The binder covers a face of its target, a response regulator, made of one helix and the loops and strand ends beside it. Acidic side chains run along this face, interspersed with nonpolar ones. The binder, a 90-residue miniprotein, lays its second and third helices across it.

Target sequence: MLTVLILEDHADLLECVAEELECLGHRPICSRTIDEARAQLAKHDDISVLITDLQLDGEMRGEAFALAAQAAHPGLRVVVTTGHSAEKLSEEGRRRFALLCKPYTFDALAQAIASPPPTPGMP

Starting binder: GREEKFKEKMRRAARELIRQLGGEEAEERERDMEAFEMLVDRMIDRFFRRRRRRRRRRGEEGEEETEEEIERELMERMARMFEHWFMPRR

A model of the two together, with the target as the first chain:
């Protein structure tokens, strides 16, 4: 069982993905804004995985948030979800984060959450 | 039931939208449909659960959103889910 923070600004998608995480045996914590996600990270020290969209509220803020979240919470694993423009992830983000491209299957979601992210540093 | 009729309508619309995306492989298209149909079904279930809870709490009866109004709202939600899921940057 993992405690998973989901940051998704589309409420219907957020709730649907949270239900899938519960079906997989995980504990989802839902957030629709960066401010909410930050508050949840501060409140719950057992969050082990962050799933965040790359684009939030029409702006590409997800990577900067994920980098800051990892810096503040060592050991936090990040899965970035994105559309067809996966190349917008920086070189550092590609090293640090698992990537889940939409449209993704729930099997792919399960695999992304279960897989450890690449260790920062040497290949 | 009534909810299943809306689910069938939304599945039909979703299949048409995915067909119009022009997926190159039948197998890929089928997987996209299965995942998206599950998302749509869950959205519809939550929609009616919340409406039933709201009605019970407010004590209102026979508040009459027509089937046309419900269908319109569900279609709008499905369309937004589709755009976000398949076309997040358009």
């Amino acid at each position: 069982m993992l405690t998973v923070l989901i940051l998704e600004d589309h409420a219907d998608l957020l709730e649907c993905v949270a239900e899938e995480l519960e079906c997989l045996g995980h504990r989802p914590i839902c957030s629709r804004t960066i401010d909410e996600a930050r508050a949840q990270l501060a409140k719950h020290d057992d969050i082990s995985v962050l799933i965040t969209d790359l684009q939030l509220d029409g702006e590409m803020r997800g990577e900067a948030f994920a980098l800051a979240a990892q810096a503040a919470h060592p050991g936090l694993r990040v899965v970035v979800t994105t559309g067809h423009s996966a190349e917008k992830l920086s070189e550092e983000g590609r090293r640090r984060f698992a990537l889940l491209c939409k449209p993704y299957t729930f099997d792919a979601l399960a695999q992304a959450i279960a897989s450890p992210p690449p260790t920062p540093g040497m290949p | 039931g009534r909810e299943e009729k809306f689910k069938e309508k939304m599945r039909r619309a979703a299949r048409e939208l995915i067909r119009q995306l022009g997926g190159e492989e039948a197998e890929e298209r089928e997987r996209d449909m299965e995942a998206f149909e599950m998302l749509v079904d869950r959205m519809i279930d939550r929609f009616f659960r919340r409406r039933r809870r709201r009605r019970r709490r407010r004590g209102e009866e026979g508040e009459e959103e027509t089937e046309e109004e419900i269908e319109r709202e569900l279609m709008e939600r499905m369309a937004r889910m589709f755009e976000h899921w398949f076309m997040p940057r358009r």

All structures and outcomes here are computed predictions, not measurements. Each step edits the incumbent, the best design so far, and is compared with it. Edited residues always belong to the binder, and the residues they touch belong to the target.

## Step 1: Positions 43, 46 and 88

We change methionine 43 to tryptophan, arginine 46 to asparagine and proline 88 to tyrosine. In helix 2, Met43 rests on Asp12 and Arg46 forms salt bridges with Glu15 and Glu19; the loop residue Pro88 meets Gly83.

The variant is predicted to bind worse, and its placement is uncertain. Added bulk or lost charge pairing could be responsible.

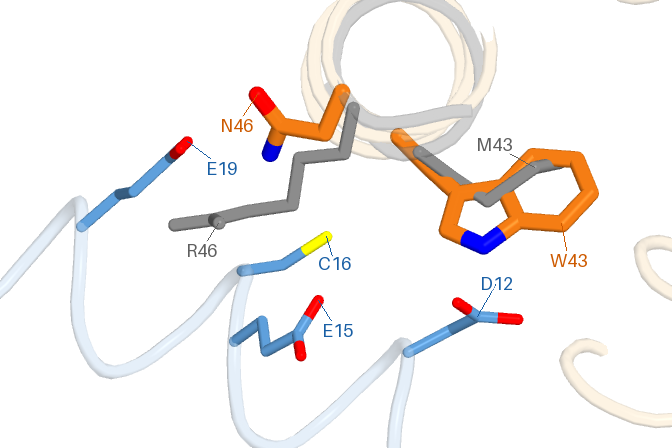
Arginine 46 to asparagine and methionine 43 to tryptophan, overlaid on the earlier pose near target Asp12, Glu15 and Glu19, with old side chains gray, new ones orange and target residues blue. Each close-up shows one of several predicted models, with close polar atoms joined by dashes; a bond that most other predictions lack is treated as absent in the text.

## Step 2: Positions 32, 43 and 46

The edits are aspartate 32 to glutamate, methionine 43 to lysine and arginine 46 to tyrosine. Asp32 touches Pro103, Met43 touches Asp12, and Arg46 pairs with Glu15 and Glu19.

Predicted affinity is about unchanged, so the incumbent stays. Glu32 keeps Pro103, Lys43 pairs with Asp12 and Glu15, and Tyr46 lies against Glu15. Salt bridges gained at 43 may offset those lost at 46.

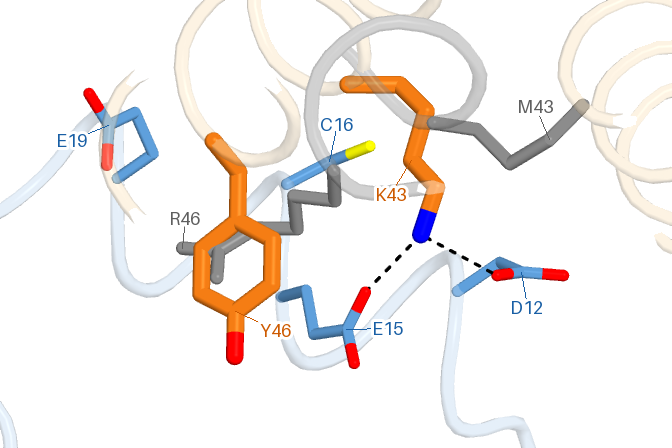
Methionine 43 to lysine and arginine 46 to tyrosine, beside target Asp12, Glu15, Cys16 and Glu19.

## Step 3: Positions 31, 50 and 81

Next come arginine 31 to proline, arginine 50 to isoleucine and methionine 81 to phenylalanine. Arg31 grazes Thr105, Arg50 pairs with Glu15, and Met81, in helix 3, lies against His10, Asp12 and Leu13.

The calculation disfavors the set and yields no reliable complex. Proline may disturb helix 2, or a rigid ring may fit poorly where methionine can bend.

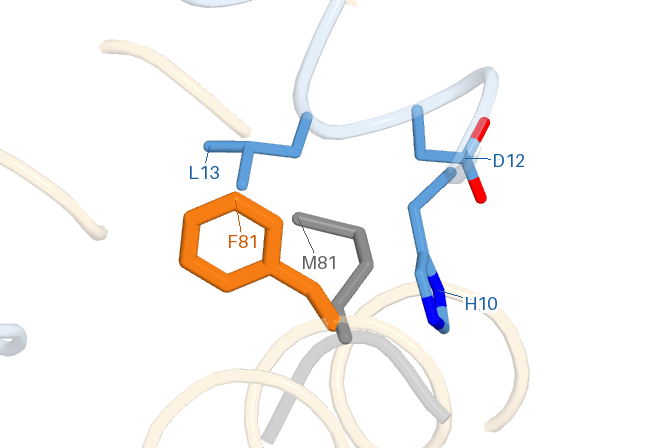
Methionine 81 to phenylalanine, near target His10, Asp12 and Leu13.

## Step 4: Positions 84 and 89

We change histidine 84 to lysine and arginine 89 to aspartate. The binder's His84, in helix 3, hydrogen-bonds to Glu8 and Lys102 and touches His10 and Leu13. Arg89, in the final loop, brushes Gln55.

Predicted affinity increases greatly, and both edits enter the incumbent. Lys84 forms salt bridges with Glu8, Asp9 and Asp53, while Asp89 settles against Gln55. In a response regulator, this acidic cluster normally holds magnesium for phosphorylation. A lysine's positive tip plausibly suits it despite the nearby target Lys102, though Asp89 may share the credit.

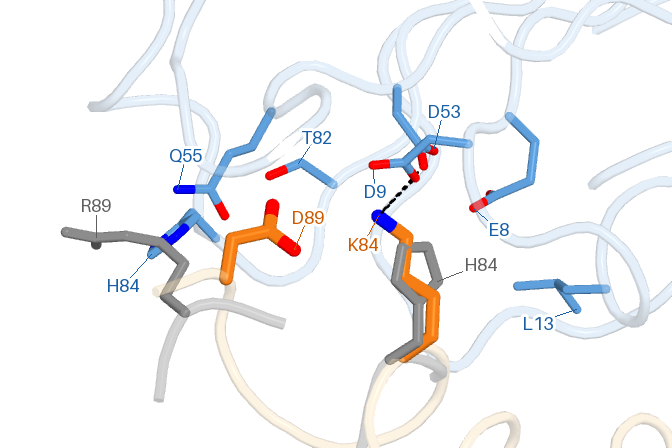
Histidine 84 to lysine and arginine 89 to aspartate, with target Glu8, Asp9, Asp53 and Gln55.

## Step 5: Positions 49, 77 and 88

Here we try arginine 49 to glutamine, arginine 77 to glutamine and proline 88 to isoleucine. The arginines pair with Glu19 and Asp12, respectively; Pro88 only skims Gly83 and the target's His84.

This is predicted to be very harmful, leaving no dependable pose. Removing positive charges that face an acidic helix is a plausible cause.

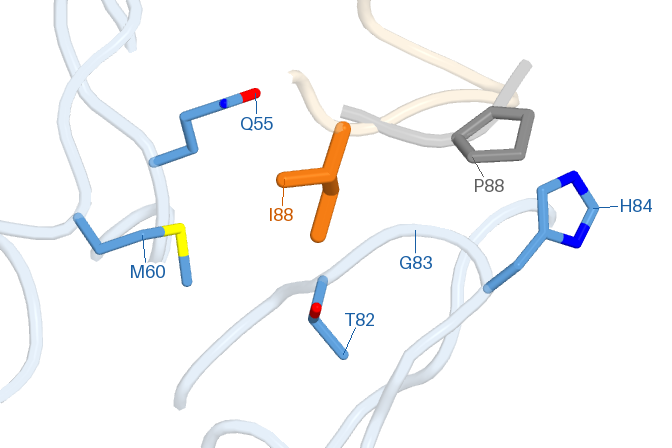
Proline 88 to isoleucine, near target Gln55, Gly83 and His84.

## Step 6: Positions 39 and 84

The edits are leucine 39 to proline and lysine 84 to asparagine. Leu39 nestles among Leu13, Cys16, Val17 and Phe106, and Lys84 reaches the acidic cluster.

Predicted affinity falls sharply, and the binder cannot be placed with confidence. Either edit might suffice: proline interrupts a helix's hydrogen bonding, and asparagine is short and uncharged.

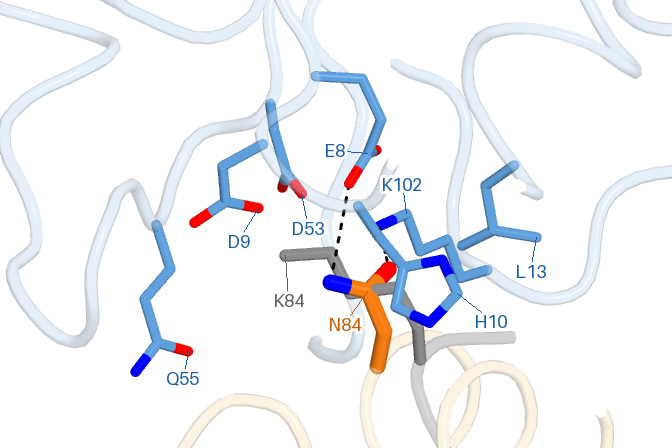
Lysine 84 to asparagine, with target Glu8, Asp9, Asp53 and Lys102.

## Step 7: Positions 46, 84 and 88

We change arginine 46 to methionine, lysine 84 to tryptophan and proline 88 to valine. Arg46 pairs with Glu15 and Glu19, Lys84 pairs with the cluster, and Pro88 sits at the edge of Gly83.

The variant is predicted to bind much worse. Met46 lies along Glu15, Cys16 and Glu19, and Val88 makes no lasting contact. Trp84 hydrogen-bonds to Glu8, probably a poor substitute for lysine's salt bridges.

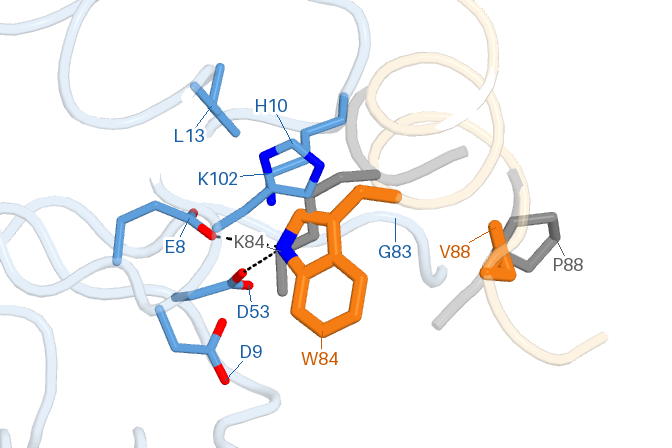
Lysine 84 to tryptophan and proline 88 to valine, near target Glu8, Asp9, His10 and Gly83.

## Step 8: Positions 32, 81 and 84

This step combines aspartate 32 to glutamate, methionine 81 to alanine and lysine 84 to threonine. Asp32 meets Pro103, Met81 covers His10 and Asp12, and Lys84 engages Glu8, Asp9 and Asp53.

The calculation strongly disfavors it, and the pose is unresolved. Glu32 appeared in the neutral step 2, so suspicion falls on the shortened side chains in helix 3.

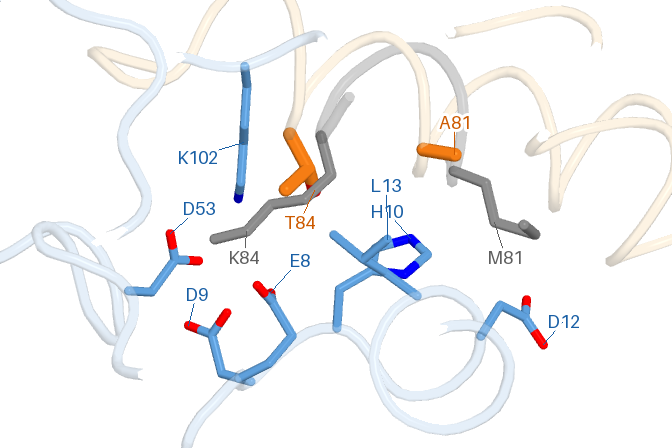
Lysine 84 to threonine and methionine 81 to alanine, near target Glu8, Asp9, His10, Asp12 and Asp53.

## Step 9: Positions 39, 42 and 88

We try leucine 39 to methionine, arginine 42 to asparagine and proline 88 to serine. Leu39 fills the patch from Leu13 to Phe106. Arg42 stretches over Cys16 and Glu19 and pairs with Glu20, while Pro88 grazes Gly83.

Predicted affinity decreases steeply. Ser88 gains a hydrogen bond to Gly83's backbone, but Met39 loses Val17 and Phe106, and Asn42 scarcely reaches the target. Thinner packing along helix 2 likely outweighs the gain.

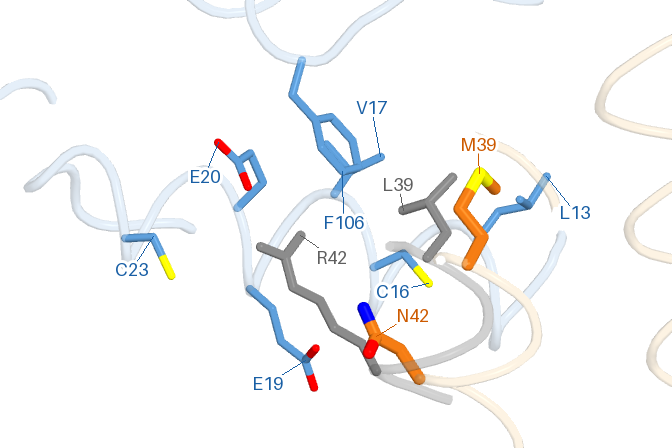
Leucine 39 to methionine and arginine 42 to asparagine, with target Leu13, Cys16, Glu20 and Phe106.

## Step 10: Positions 38, 77 and 85

The edits are methionine 38 to asparagine, arginine 77 to asparagine and tryptophan 85 to glutamine. Met38 touches Phe106, Arg77 pairs with Asp12, and Trp85 spans Leu13, Lys102, Pro103 and Tyr104.

Together they are predicted to be very harmful, and no trustworthy complex emerges. Small amides presumably replace neither the nonpolar surface nor the charge.

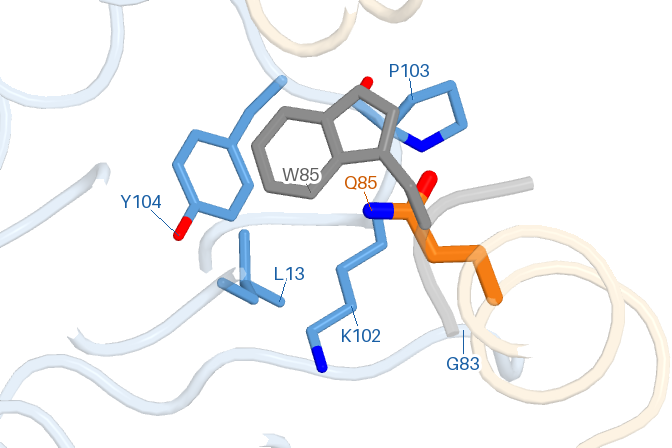
Tryptophan 85 to glutamine, near target Leu13, Lys102, Pro103 and Tyr104.

## Step 11: Positions 31, 50 and 85

We change arginine 31 to glutamate, arginine 50 to lysine and tryptophan 85 to phenylalanine. Arg31 has no regular partner, Arg50 pairs with Glu15, and Trp85 lies between Leu13 and the Lys102 loop.

This design is predicted to bind worse. Glu31 remains free, Lys50 only brushes Glu15, and Phe85 keeps Leu13, Pro103 and Tyr104 but loses Lys102. The smaller ring may fill the site less well.

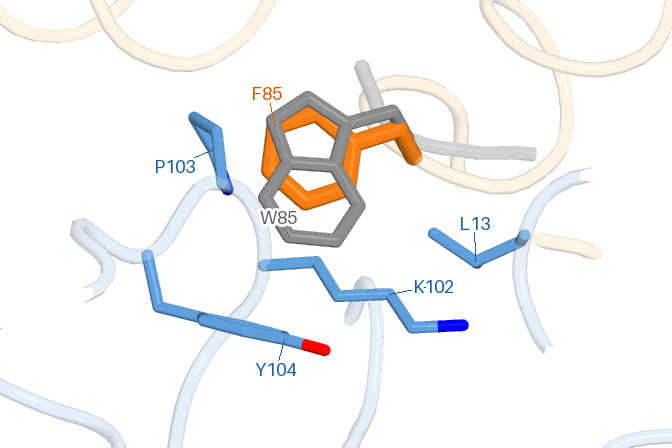
Tryptophan 85 to phenylalanine, among target Leu13, Lys102, Pro103 and Tyr104.

## Step 12: Position 38

The only edit is methionine 38 to arginine. Met38, in helix 2, leans on Phe106.

The calculation favors it, and Arg38 joins the incumbent. It keeps the Phe106 contact and adds a salt bridge to Glu20. Arginine's long stem and charged tip seem to suit this border between aromatic and acidic surface.

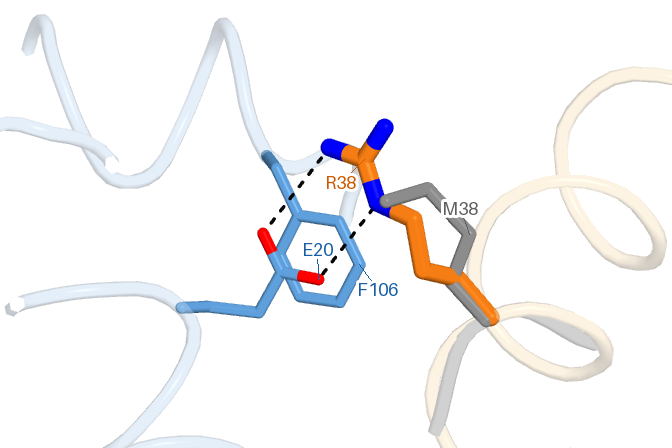
Methionine 38 to arginine, with target Glu20 and Phe106.

## Step 13: Positions 35, 46 and 49

Next are alanine 35 to glycine, arginine 46 to tyrosine and arginine 49 to leucine. Ala35 touches Phe106, Arg46 pairs with Glu15 and Glu19, and Arg49 also pairs with Glu19.

Predicted affinity drops greatly. Tyr46 hydrogen-bonds to Glu15, but Gly35 and Leu49 hardly meet the target, and the binder's Leu39 loses Leu13 and Val17. A helix loosened by glycine, or reduced charge pairing, could explain the drop.

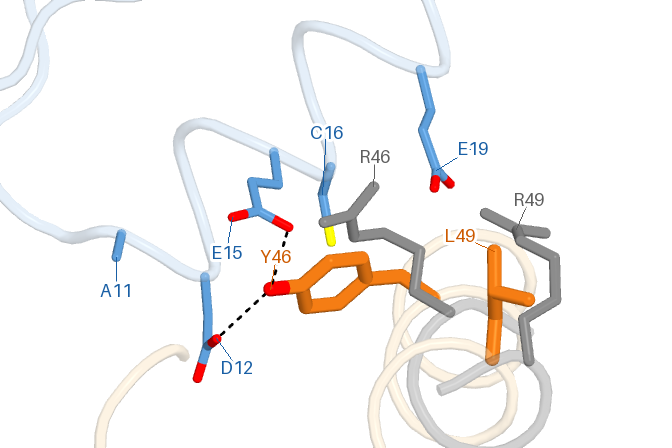
Arginine 46 to tyrosine and arginine 49 to leucine near target Glu15, Cys16 and Glu19, with the old binder overlaid on the new pose.

## Step 14: Position 43

We change only methionine 43 to asparagine. Met43 rests against Asp12.

The variant is predicted to bind far worse, with no settled pose. So modest a contact does not readily explain so large an effect. Asparagine is shorter, more polar and less helix-friendly than methionine or the lysine of step 2, and any of these could matter.

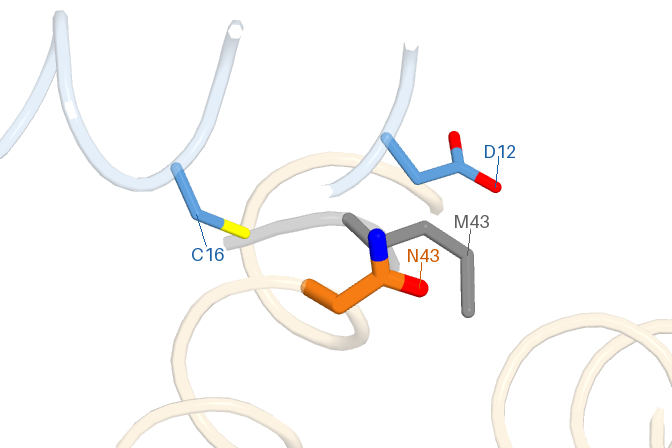
Methionine 43 to asparagine, near target Asp12 and Cys16.

## Step 15: Positions 22, 35 and 46

The edits are glycine 22 to proline, alanine 35 to threonine and arginine 46 to isoleucine. Gly22 sits in a loop off the interface, Ala35 touches Phe106, and Arg46 pairs with Glu15 and Glu19.

The set is predicted to be helpful, and all three are carried forward. Thr35 keeps Phe106, and Ile46 lies across Glu15, Cys16 and Glu19, while the binder's Arg50 regains a salt bridge to Glu15. Position 46 apparently needs no charge when its neighbors supply it. Pro22 makes no steady contact but might stiffen its loop.

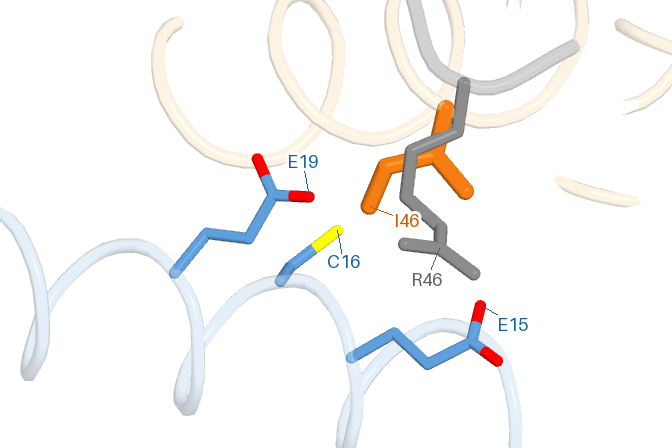
Arginine 46 to isoleucine, with target Glu15, Cys16 and Glu19.

## Step 16: Positions 49, 77 and 89

We try arginine 49 to lysine, arginine 77 to glycine and aspartate 89 to glutamate. Arg49 pairs with Glu19 and Arg77 with Asp12. Asp89 touches Gln55 and hydrogen-bonds with Gly83 and the target's His84.

The calculation strongly disfavors this combination. Glu89 keeps those contacts and adds Thr82, but neither Lys49 nor Gly77 retains its salt bridge. Those losses, or glycine within helix 3, probably dominate.

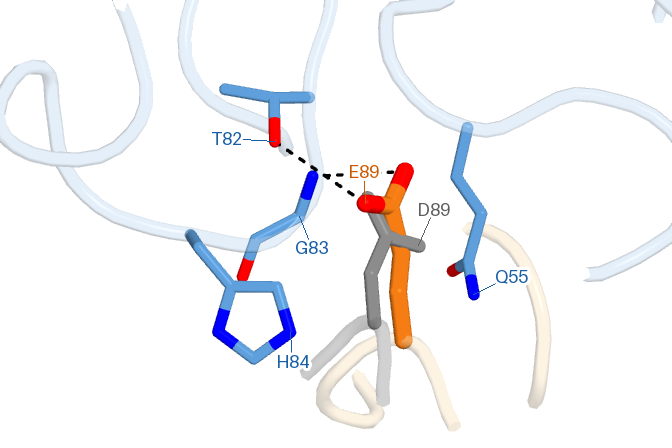
Aspartate 89 to glutamate, with target Gln55, Thr82, Gly83 and His84.

## Step 17: Positions 42 and 84

We change arginine 42 to glutamate and lysine 84 to arginine. Arg42 covers Cys16 and pairs with Glu19 and Glu20; Lys84 occupies the acidic cluster.

Predicted affinity decreases sharply. The binder shifts, bringing Glu42 to Thr105 and Phe106, close to the like-charged Asp107. Arg84 keeps the cluster's salt bridges, though it loses Leu13. Repulsion between Glu42 and the acidic helix seems the likelier cause.

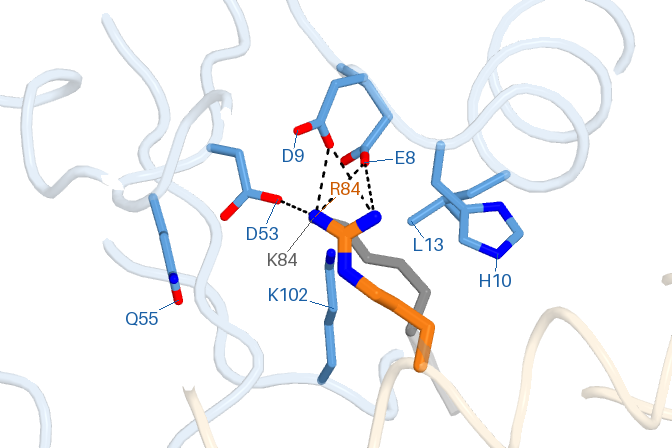
Lysine 84 to arginine, with target Glu8, Asp9, Asp53 and Lys102.

## Step 18: Positions 46, 84 and 89

Here the edits are isoleucine 46 to tyrosine, lysine 84 to tyrosine and aspartate 89 to histidine. Ile46 spans Glu15, Cys16 and Glu19, Lys84 pairs with the cluster, and Asp89 holds Gln55 and the Gly83 loop.

The result is predicted to bind much worse. Tyr46 keeps only Glu15, and His89 just skims the target's His84. Tyr84 hydrogen-bonds to Glu8, Asp53 and Lys102, but neutral bonds again seem unable to replace a charge.

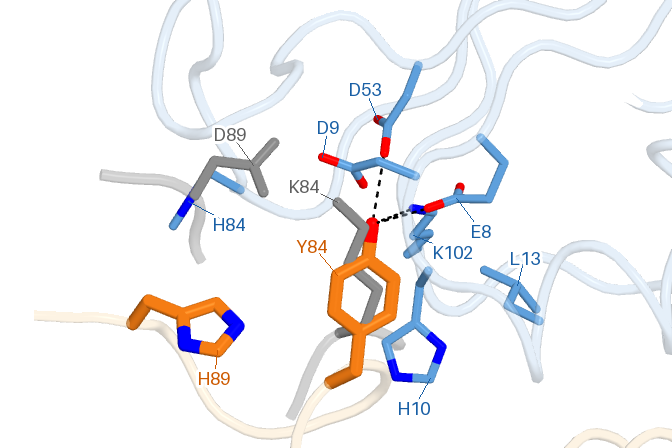
Lysine 84 to tyrosine and aspartate 89 to histidine, near target Glu8, Asp53, His84 and Lys102.

## Step 19: Positions 42, 43 and 50

We change arginine 42 to phenylalanine, methionine 43 to leucine and arginine 50 to lysine. Arg42 covers Cys16 and pairs with Glu19 and Glu20, Met43 touches Asp12, and Arg50 pairs with Glu15.

Predicted affinity increases, and this design becomes the incumbent. Phe42 spreads over Cys16, Glu19, Glu20 and Cys23, while Leu43 and Lys50 keep their predecessors' partners. The binder's Leu39 and Met81 also reach Cys16. Fuller nonpolar packing there may explain the gain, though no edit is tested alone.

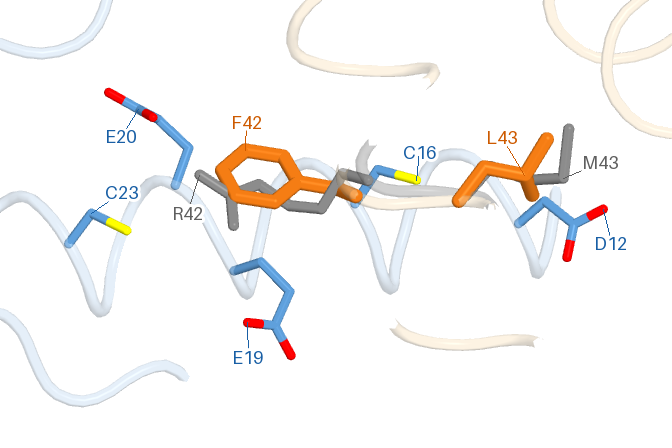
Arginine 42 to phenylalanine and methionine 43 to leucine, with target Asp12, Cys16, Glu19, Glu20 and Cys23.

## What the target wants

The best design carries the edits of steps 4, 12, 15 and 19. It has a confidently modelled interface and is predicted to bind far better than the start.

Final binder: GREEKFKEKMRRAARELIRQLPGEEAEERERDMETFERLVDFLIDIFFRKRRRRRRRRGEEGEEETEEEIERELMERMARMFEKWFMPDR

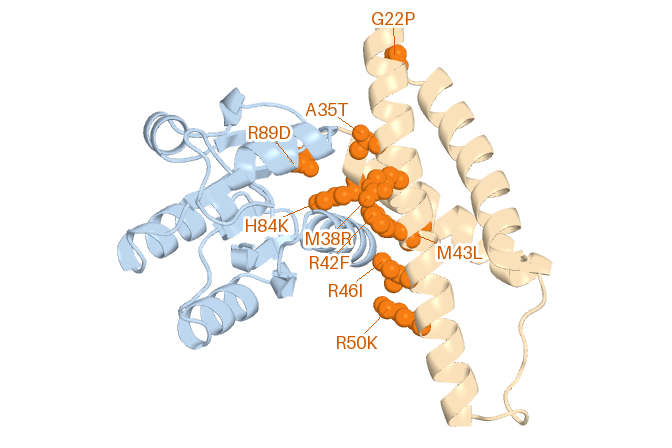
The final complex, with the target pale blue, the binder pale orange and side chains that differ from the start as orange spheres.

The predictions favor a nonpolar center. Binder Leu39, Phe42, Ile46 and Met81 surround the target's Cys16, Thr35 meets its Phe106, and Trp85 fills the space between its Leu13 and Pro103. Binder position 43 does well with leucine or methionine against target Asp12.

Around this center they favor long, positive side chains: Lys84 in the target's Glu8, Asp9 and Asp53 cluster, Arg38 at its Glu20, Arg49 at Glu19, Lys50 at Glu15 and Arg77 at Asp12. The binder's Asp89 holds the edge at target Gln55 and Gly83.

They disfavor asparagine at binder position 43. Less certainly, because these edits came in groups, they disfavor a neutral residue at 84, a short or acidic one at 42, a smaller one at 85, loss of arginine at 49 or 77, and proline or glycine within the contacting helices.